The target is an HTH iclR-type domain-containing protein from a Candidatus Aenigmatarchaeota archaeon, possibly just one domain of it.

Target sequence: MEKSKRPSFYKNTSENVLKIFDVLKKARDEDGSYLTVSEISRRSGLHRWTVSRTIDMYMSQFLDVVMPEELEHVGVKIKLVRLSDPGIKKDAVLRSIRIKI

Starting binder, a 119-residue nanobody: QVQLQESGGGLVQAGGSLRLSCAASGITYKIQYMAWYRQTPGKQRERIAIILSSGEAYYVDSVKGRFTISRDDAKNTMYLQMNSLIPEDTAVYYCNLFISSSDYSAFFWGRGTQVTVSS

A model of the two together, with the target as the first chain:
């Protein structure tokens, strides 16, 4: 039986994911809105860099992501994000983090 | 059915100004963003300004300080105020929007409006 390691790293990552999840869940339930990384940052209190990294590394399978810069002609990177399914539960997302960590 | 109607294009002398409008009708979904693009012959279409539902706006460097994007959500209309125009701004200008609901998301494009800046 292998020991679990580094609880503080896992705790911080899980906190970041939960903060982002709660923001996205509220917006999804309200009117199906996509949010920018900047708006998620504002609502969650997390820095934009942390939001973007957390989404990309730990949450992507649960999200619809639209990046208008894939039209390839602008100097501003905009990422629009929402939960892909309004029925996604936070427990499923947390379980996915444990597998990846 | 979503329809976009652009207006305000035309011929203007260098140093002049134009105000483009893009009115959207048939909107039953949330507009996530609105944007202006432009295209010159032989070049790829470029996004020059975008305005988010929050009111935040972003610009490419070549138009910063000269162009201002705005939106009127009550009218589902976007504007581009173009000041200090130069011949390099000559292009077809397209409005673009991204809309969504629980089960639907899509991009819509206008037909474009010609802006010609003479020296």
């Amino acid at each position: 039986m292998e020991k679990s390691k580094r609880p503080s790293f896992y705790k911080n990552t899980s906190e970041n994911v939960l903060k982002i999840f709660d923001v996205l869940k509220k917006a999804r339930d309200e009117d199906g809105s996509y949010l920018t990384v900047s708006e998620i940052s504002r609502r969650s209190g997390l820095h934009r860099w942390t939001v973007s990294r957390t989404i990309d590394m730990y949450m992507s399978q649960f999200l619809d992501v639209v990046m208008p810069e894939e039209l390839e002609h602008v100097g501003v990177k905009i990422k629009l994000v929402r939960l892909s399914d309004p029925g996604i539960k936070k427990d499923a997302v947390l379980r996915s983090i444990r597998i990846k960590i | 059915q979503v329809q976009l109607q652009e207006s305000g294009g035309g011929l203007v002398q260098a140093g002049g100004s134009l105000r483009l409008s893009c009115a959207a009708s048939g909107i039953t979904y949330k507009i996530q963003y609105m944007a202006w693009y432009r295209q010159t012959p032989g070049k790829q279409r470029e996004r020059i300004a975008i305005i988010l539902s929050s009111g935040e706006a972003y610009y490419v460097d070549s138009v910063k300080g000269r162009f201002t994007i705005s939106r009127d959500d009550a009218k589902n209309t976007m504007y581009l105020q173009m000041n200090s125009l130069i011949p390099e701004d000559t292009a077809v200008y397209y409005c673009n929007l991204f809309i969504s609901s629980s089960d639907y998301s899509a991009f819509f494009w206008g037909r474009g409006t010609q802006v010609t800046v003479s020296s």

The target's site spans strand residues (Val66, Leu80, Arg82), helix residues (including Arg28 and Arg42) and loops carrying Asp31, Tyr34, Pro68 and Glu69. Numbering is sequential along each chain, not an antibody scheme. Every mutation is made in the binder, on the best design so far, called the template. All structures and binding effects are computed rather than measured, and may be mistaken.

## Mutant 1

Q: Is the isoleucine 50 to threonine mutant worse at binding than the starting design?

A: No, it is predicted to be better, and becomes the template. The starting binder has no reliable modelled pose, while this one does. Thr50, in CDR2, makes no consistent target contact here, so contacts leave the gain unexplained.

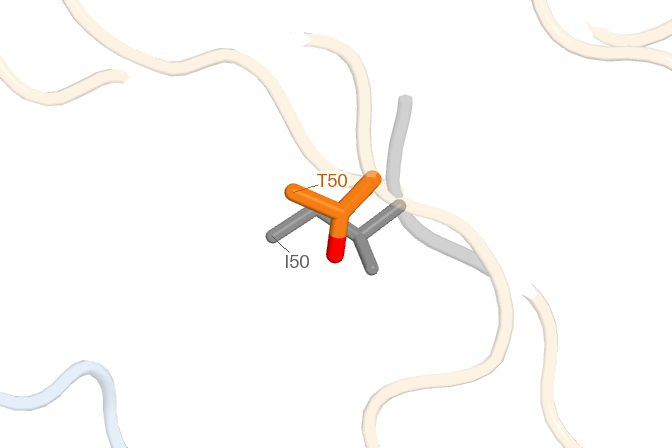
Isoleucine 50 (gray, old) to threonine (orange, new), with no target residue (blue in other close-ups) near enough to draw. Dashes in these pictures mark polar contacts in a single prediction; the text follows the consensus of the predictions, so the two can differ.

## Mutant 2

Q: How is binding affected by tyrosine 33 to glutamate plus phenylalanine 107 to tryptophan?

A: Very negatively, in the prediction, with no credible pose left. In the template, Tyr33 (CDR1) rests on target Pro68 and Leu80, and Phe107 (CDR3) on target Val66 and Pro68. This nonpolar patch may reject the charge, the larger ring or both.

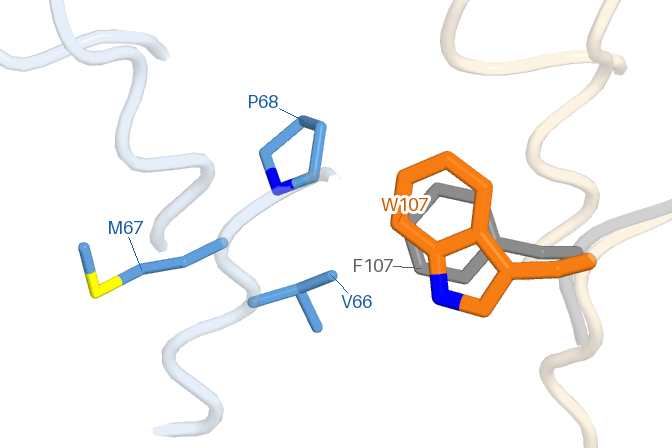
Phenylalanine 107 to tryptophan, overlaid on the template's pose beside target Val66, Met67 and Pro68.

## Mutant 3

Q: Do serine 102 to leucine and tyrosine 104 to threonine reduce affinity?

A: No, predicted affinity seems steady, and the template stays. In CDR3, Ser102 only grazes the target, whereas Leu102 lies against target Asp31 and makes a backbone hydrogen bond to Arg28. Position 104 stays peripheral. Binder Gln32 loses its hydrogen bond to target Gly32, perhaps offsetting the gains.

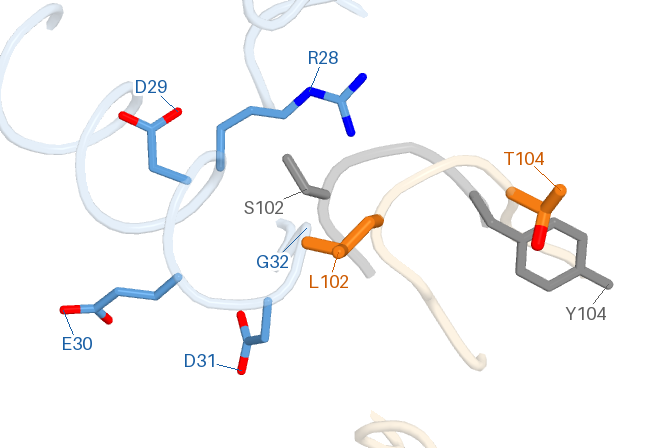
Serine 102 to leucine and tyrosine 104 to threonine near target Arg28 and Asp31, with the template overlaid on the new pose.

## Mutant 4

Q: Should I worry about combining serine 102 to leucine, tyrosine 104 to threonine and serine 105 to alanine?

A: No, they seem to leave predicted binding alone, and are not kept. Ala105 settles against target Tyr34, which serine only brushes. Ser105 manages that packing in mutant 3 too, so alanine may add little here.

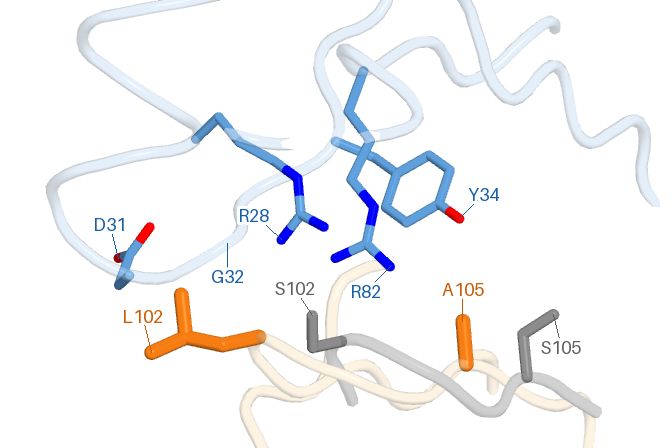
Serine 102 to leucine and serine 105 to alanine, near target Arg28, Asp31 and Tyr34.

## Mutant 5

Q: Is the mutant with tyrosine 33 to arginine and phenylalanine 98 to leucine worse at binding than the template?

A: Yes, it is predicted to be far worse, and cannot be placed reliably. Phe98 (CDR3) normally spans target Tyr34, Val66 and Leu80, sharing Leu80 with binder Tyr33. Less bulk or a new charge could each spoil this hydrophobic cluster.

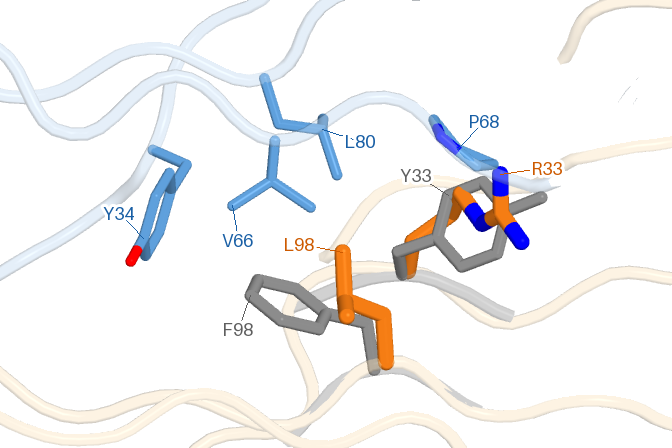
Tyrosine 33 to arginine and phenylalanine 98 to leucine on the template's pose, with target Tyr34, Val66, Pro68 and Leu80.

## Mutant 6

Q: How is binding affected by phenylalanine 98 to serine, serine 100 to asparagine and phenylalanine 107 to serine?

A: Predicted binding suffers greatly, and no dependable pose emerges. Both rings covering target Val66 disappear, while position 100 grows beside target Tyr34. Lost hydrophobic packing is a plausible cause, though no mutation is isolated.

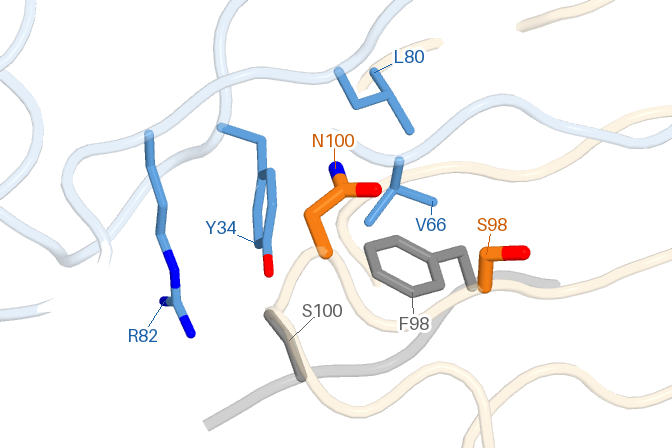
Serine 100 to asparagine and phenylalanine 98 to serine on the template's pose, with target Tyr34, Val66 and Leu80.

## Mutant 7

Q: Do serine 100 to aspartate and serine 105 to asparagine reduce affinity?

A: Yes, predicted affinity falls sharply, and the pose becomes uncertain. Binder Ser100 sits against target Tyr34 and Ser105 skims it. Larger polar groups, especially a charged one, may fit poorly around that ring.

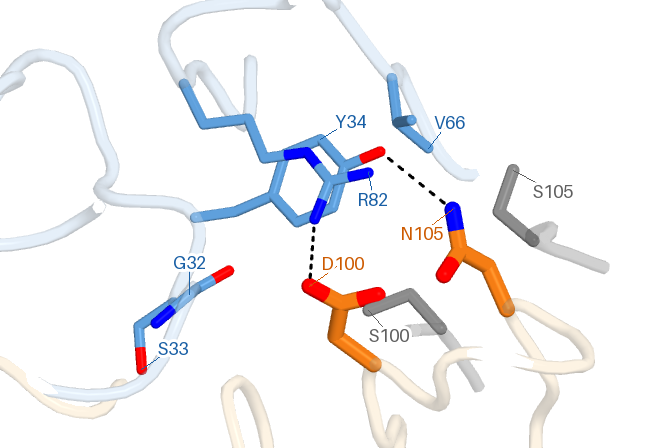
Serine 100 to aspartate and serine 105 to asparagine, near target Tyr34 and Arg82.

## Mutant 8

Q: Should I worry about serine 102 to leucine alone?

A: No, predicted binding is about the same, and the template stays. The backbone hydrogen bond to target Arg28 again appears as binder Gln32 loses its bond to target Gly32, apparently an even trade.

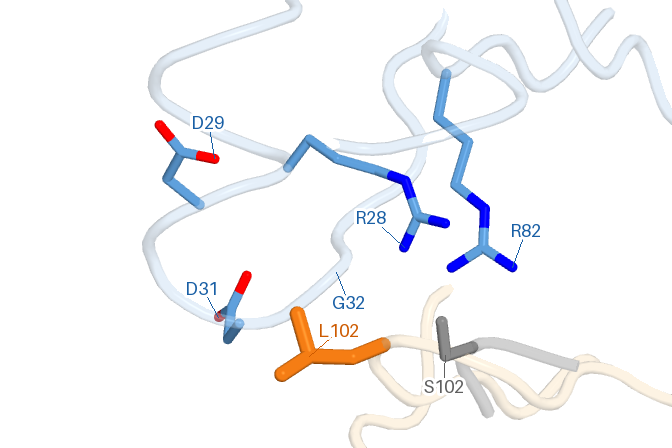
Serine 102 to leucine, near target Arg28, Asp31 and Gly32.

## Mutant 9

Q: Is the mutant with lysine 30 to arginine and phenylalanine 98 to tyrosine worse at binding?

A: Yes, far worse by prediction, with no trustworthy pose. In the template, Lys30 (CDR1) forms a salt bridge with target Asp31 and a hydrogen bond to Ser33. Arginine keeps the charge but changes its shape, while Tyr98 brings a hydroxyl near nonpolar target Val66 and Leu80. Either could be responsible.

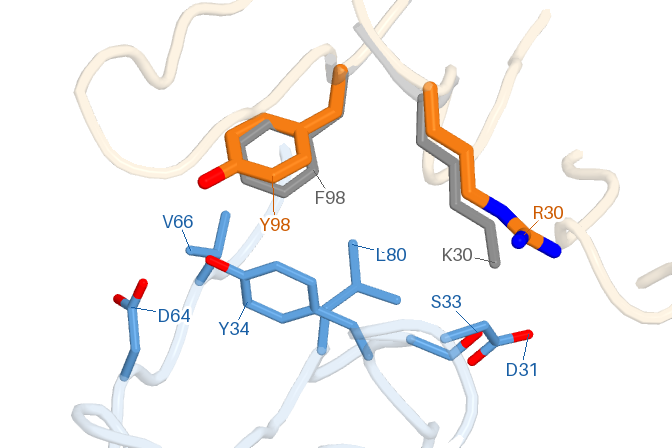
Phenylalanine 98 to tyrosine and lysine 30 to arginine on the template's pose, with target Asp31, Tyr34, Val66 and Leu80.

## Mutant 10

Q: How is binding affected by tyrosine 29 to glycine and serine 100 to alanine?

A: Positively, in the prediction, and both enter the template. Ala100 keeps serine's contact with target Tyr34, and its methyl may suit the ring better. Position 29 (CDR1) has no lasting contact before or after. Binder Lys30 and Gln32 lose hydrogen bonds and Arg47 leaves target Ile78, so contacts do not readily explain the gain.

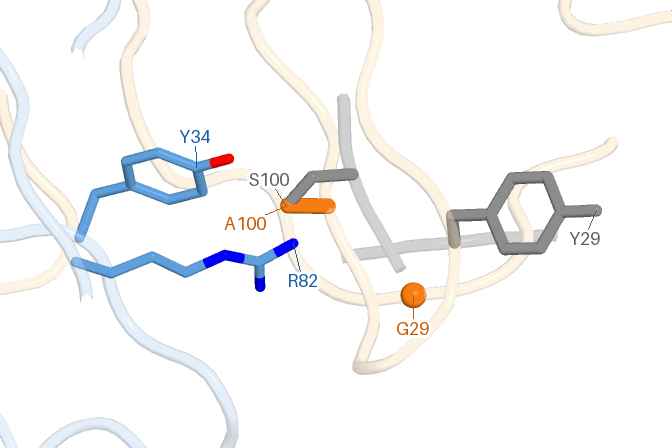
Serine 100 to alanine and tyrosine 29 to glycine, with target Tyr34 and Arg82.

## Mutant 11

Q: Do tyrosine 33 to isoleucine, serine 102 to leucine and serine 105 to alanine reduce affinity?

A: No, predicted affinity rises, making this the template. Ile33 keeps target Pro68 and Leu80 but not Ile78, while Leu102 adds packing against target Asp31, and Ala105 against target Tyr34. The binder shifts, and its Tyr37 and Arg45 release target Glu69. The new packing may outweigh those losses.

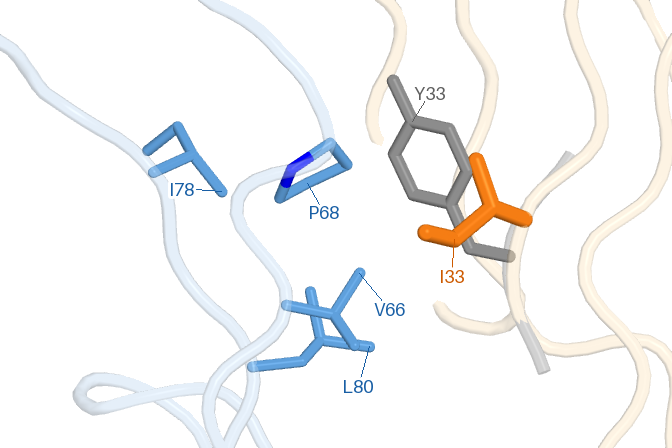
Tyrosine 33 to isoleucine, near target Pro68, Ile78 and Leu80.

## Mutant 12

Q: Should I worry about isoleucine 33 to tyrosine with alanine 57 to threonine?

A: No, they are expected to enhance binding, and both are carried forward. Tyr33 covers target Pro68 and Leu80 as isoleucine does, and Thr57 (CDR2), like alanine, makes no stable contact. The pose moves: binder Arg47 leaves target Pro68, binder Tyr37 regains its packing and hydrogen bond with target Glu69, and binder Gln44 meets target Leu71. These framework contacts may help, but neither mutation can be credited alone.

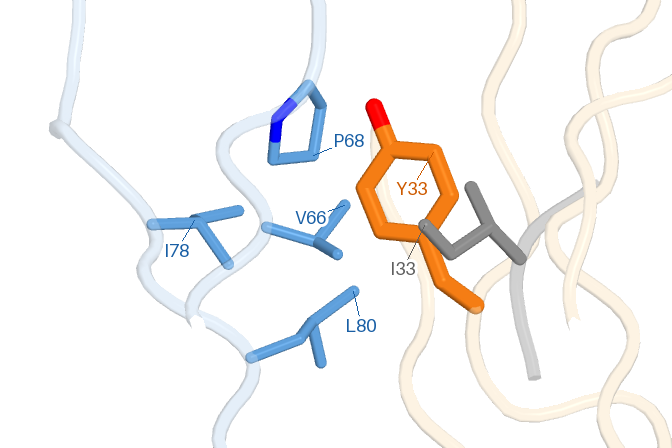
Isoleucine 33 to tyrosine, near target Pro68, Ile78 and Leu80.

## Mutant 13

Q: Is the mutant with phenylalanine 98 to leucine and leucine 102 to valine worse at binding?

A: Yes, it is predicted to be much worse. Leu98 retains target Tyr34 but no longer reaches Val66 or Leu80. Val102 keeps the backbone bond to target Arg28 but loses Asp31, and binder Glu46 leaves target Leu71. The smaller side chains probably leave gaps.

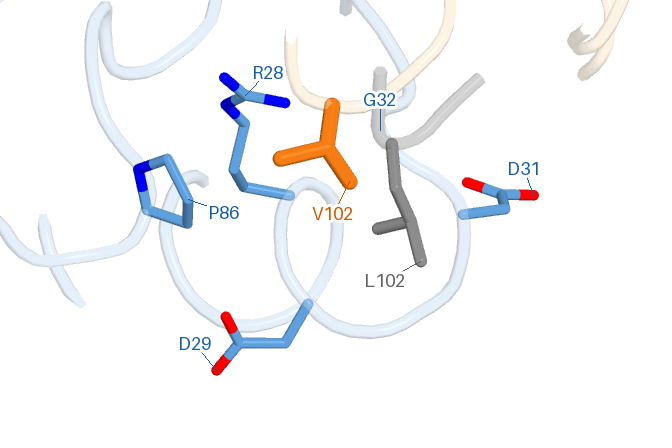
Leucine 102 to valine, near target Arg28 and Asp31.

## Mutant 14

Q: How is binding affected by phenylalanine 98 to tryptophan and tyrosine 104 to glycine?

A: Very negatively, as modelled, with no convincing pose. Tryptophan may crowd target Tyr34, Val66 and Leu80. Binder Tyr104 only grazes target Arg82, but glycine could loosen CDR3.

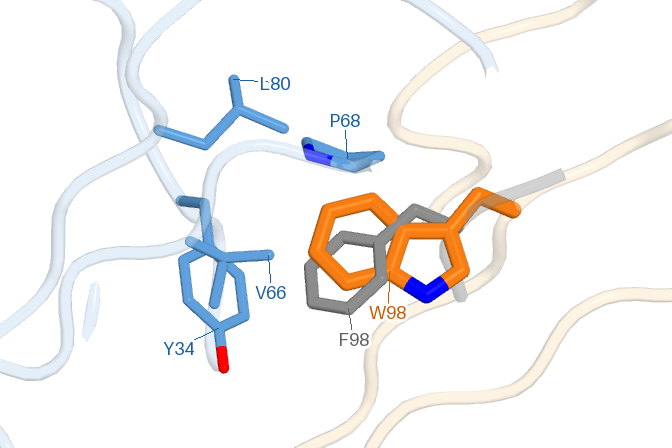
Phenylalanine 98 to tryptophan, near target Tyr34, Val66, Pro68 and Leu80.

## Mutant 15

Q: Do leucine 52 to isoleucine, serine 54 to asparagine and tyrosine 58 to tryptophan reduce affinity?

A: Yes, computed affinity drops steeply. Within CDR2, Ile52 still meets target Thr36 and Asn54 stays marginal, but Trp58 loses tyrosine's contact with target Val76. The binder shifts, gaining target Ile78 through its Tyr33 but breaking the salt bridge to target Asp31 and Tyr37's hold on target Glu69. These distant losses may contribute.

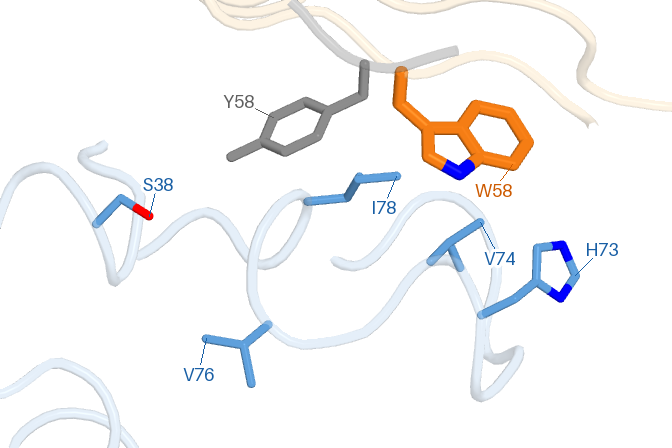
Tyrosine 58 to tryptophan, near target Val74, Val76 and Ile78.

## Mutant 16

Q: Should I worry about tyrosine 58 to arginine, phenylalanine 98 to leucine and tyrosine 104 to asparagine?

A: Yes, binding is predicted to worsen greatly, leaving no reliable pose. A charge replaces the ring on target Val76, and position 98 shrinks over target Val66 and Leu80. Both probably matter more than peripheral position 104.

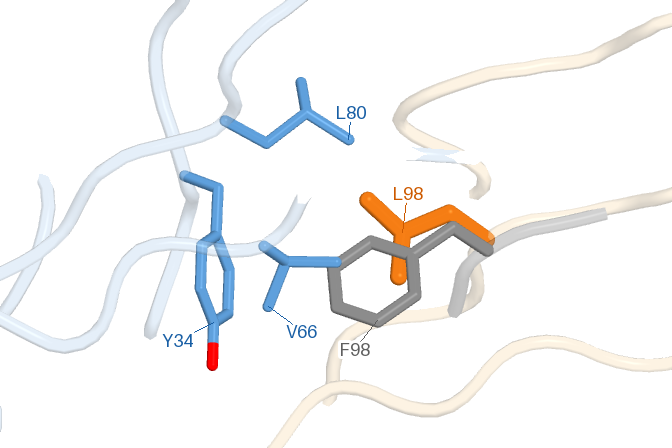
Phenylalanine 98 to leucine on the template's pose, with target Tyr34, Val66 and Leu80.

## Mutant 17

Q: Is the mutant with only phenylalanine 98 to tryptophan worse at binding than the template?

A: Yes, it is predicted to be far worse. Trp98 still touches target Tyr34, Val66 and Leu80, so lost partners do not explain it. Every mutant replacing Phe98 fares badly, suggesting a need for its exact shape, though only this one isolates the position.

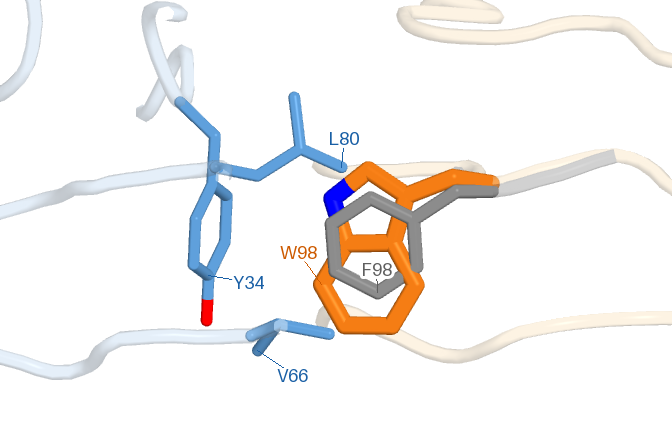
Phenylalanine 98 to tryptophan, near target Tyr34, Val66 and Leu80.

## What the target wants

The best design is mutant 12, predicted to bind far better than the start, with a confidently modelled interface. It carries Gly29, Thr50, Thr57, Ala100, Leu102 and Ala105.

Final sequence: QVQLQESGGGLVQAGGSLRLSCAASGITGKIQYMAWYRQTPGKQRERIATILSSGETYYVDSVKGRFTISRDDAKNTMYLQMNSLIPEDTAVYYCNLFIASLDYAAFFWGRGTQVTVSS

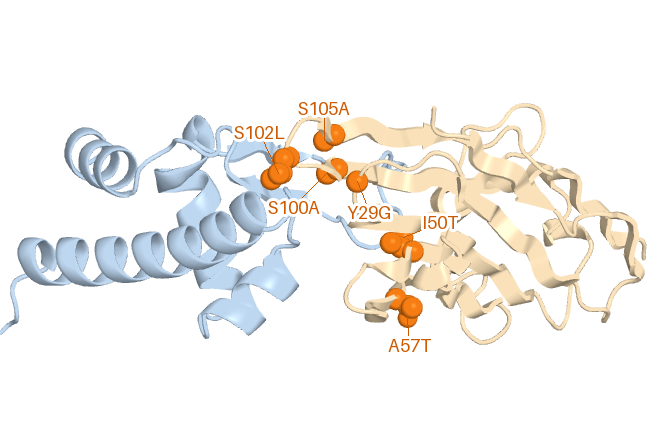
The final complex, with the target pale blue, the binder pale orange and side chains that differ from the start as orange spheres.

The predictions favor a hydrophobic center: binder Phe98 across target Tyr34, Val66 and Leu80, with binder Phe107 and Tyr33 over target Pro68. Isoleucine is also tolerated at 33. Small residues at binder positions 100 and 105 suit target Tyr34. In the final model, binder Leu102, Tyr58 and Thr50 lie against target Asp31, Val76 and Ile78, respectively.

Around this center, binder Lys30, Arg45, Arg47 and Glu56 pair with the opposite charges of target Asp31, Glu69, Glu70 and Arg42, although no mutant tests these pairs singly.

Above all, the predictions argue against replacing Phe98. Less directly, because these mutations come in combinations, they disfavor charges at binder positions 33 and 58, larger polar residues at 100 and 105, and tryptophan at 58 or 107.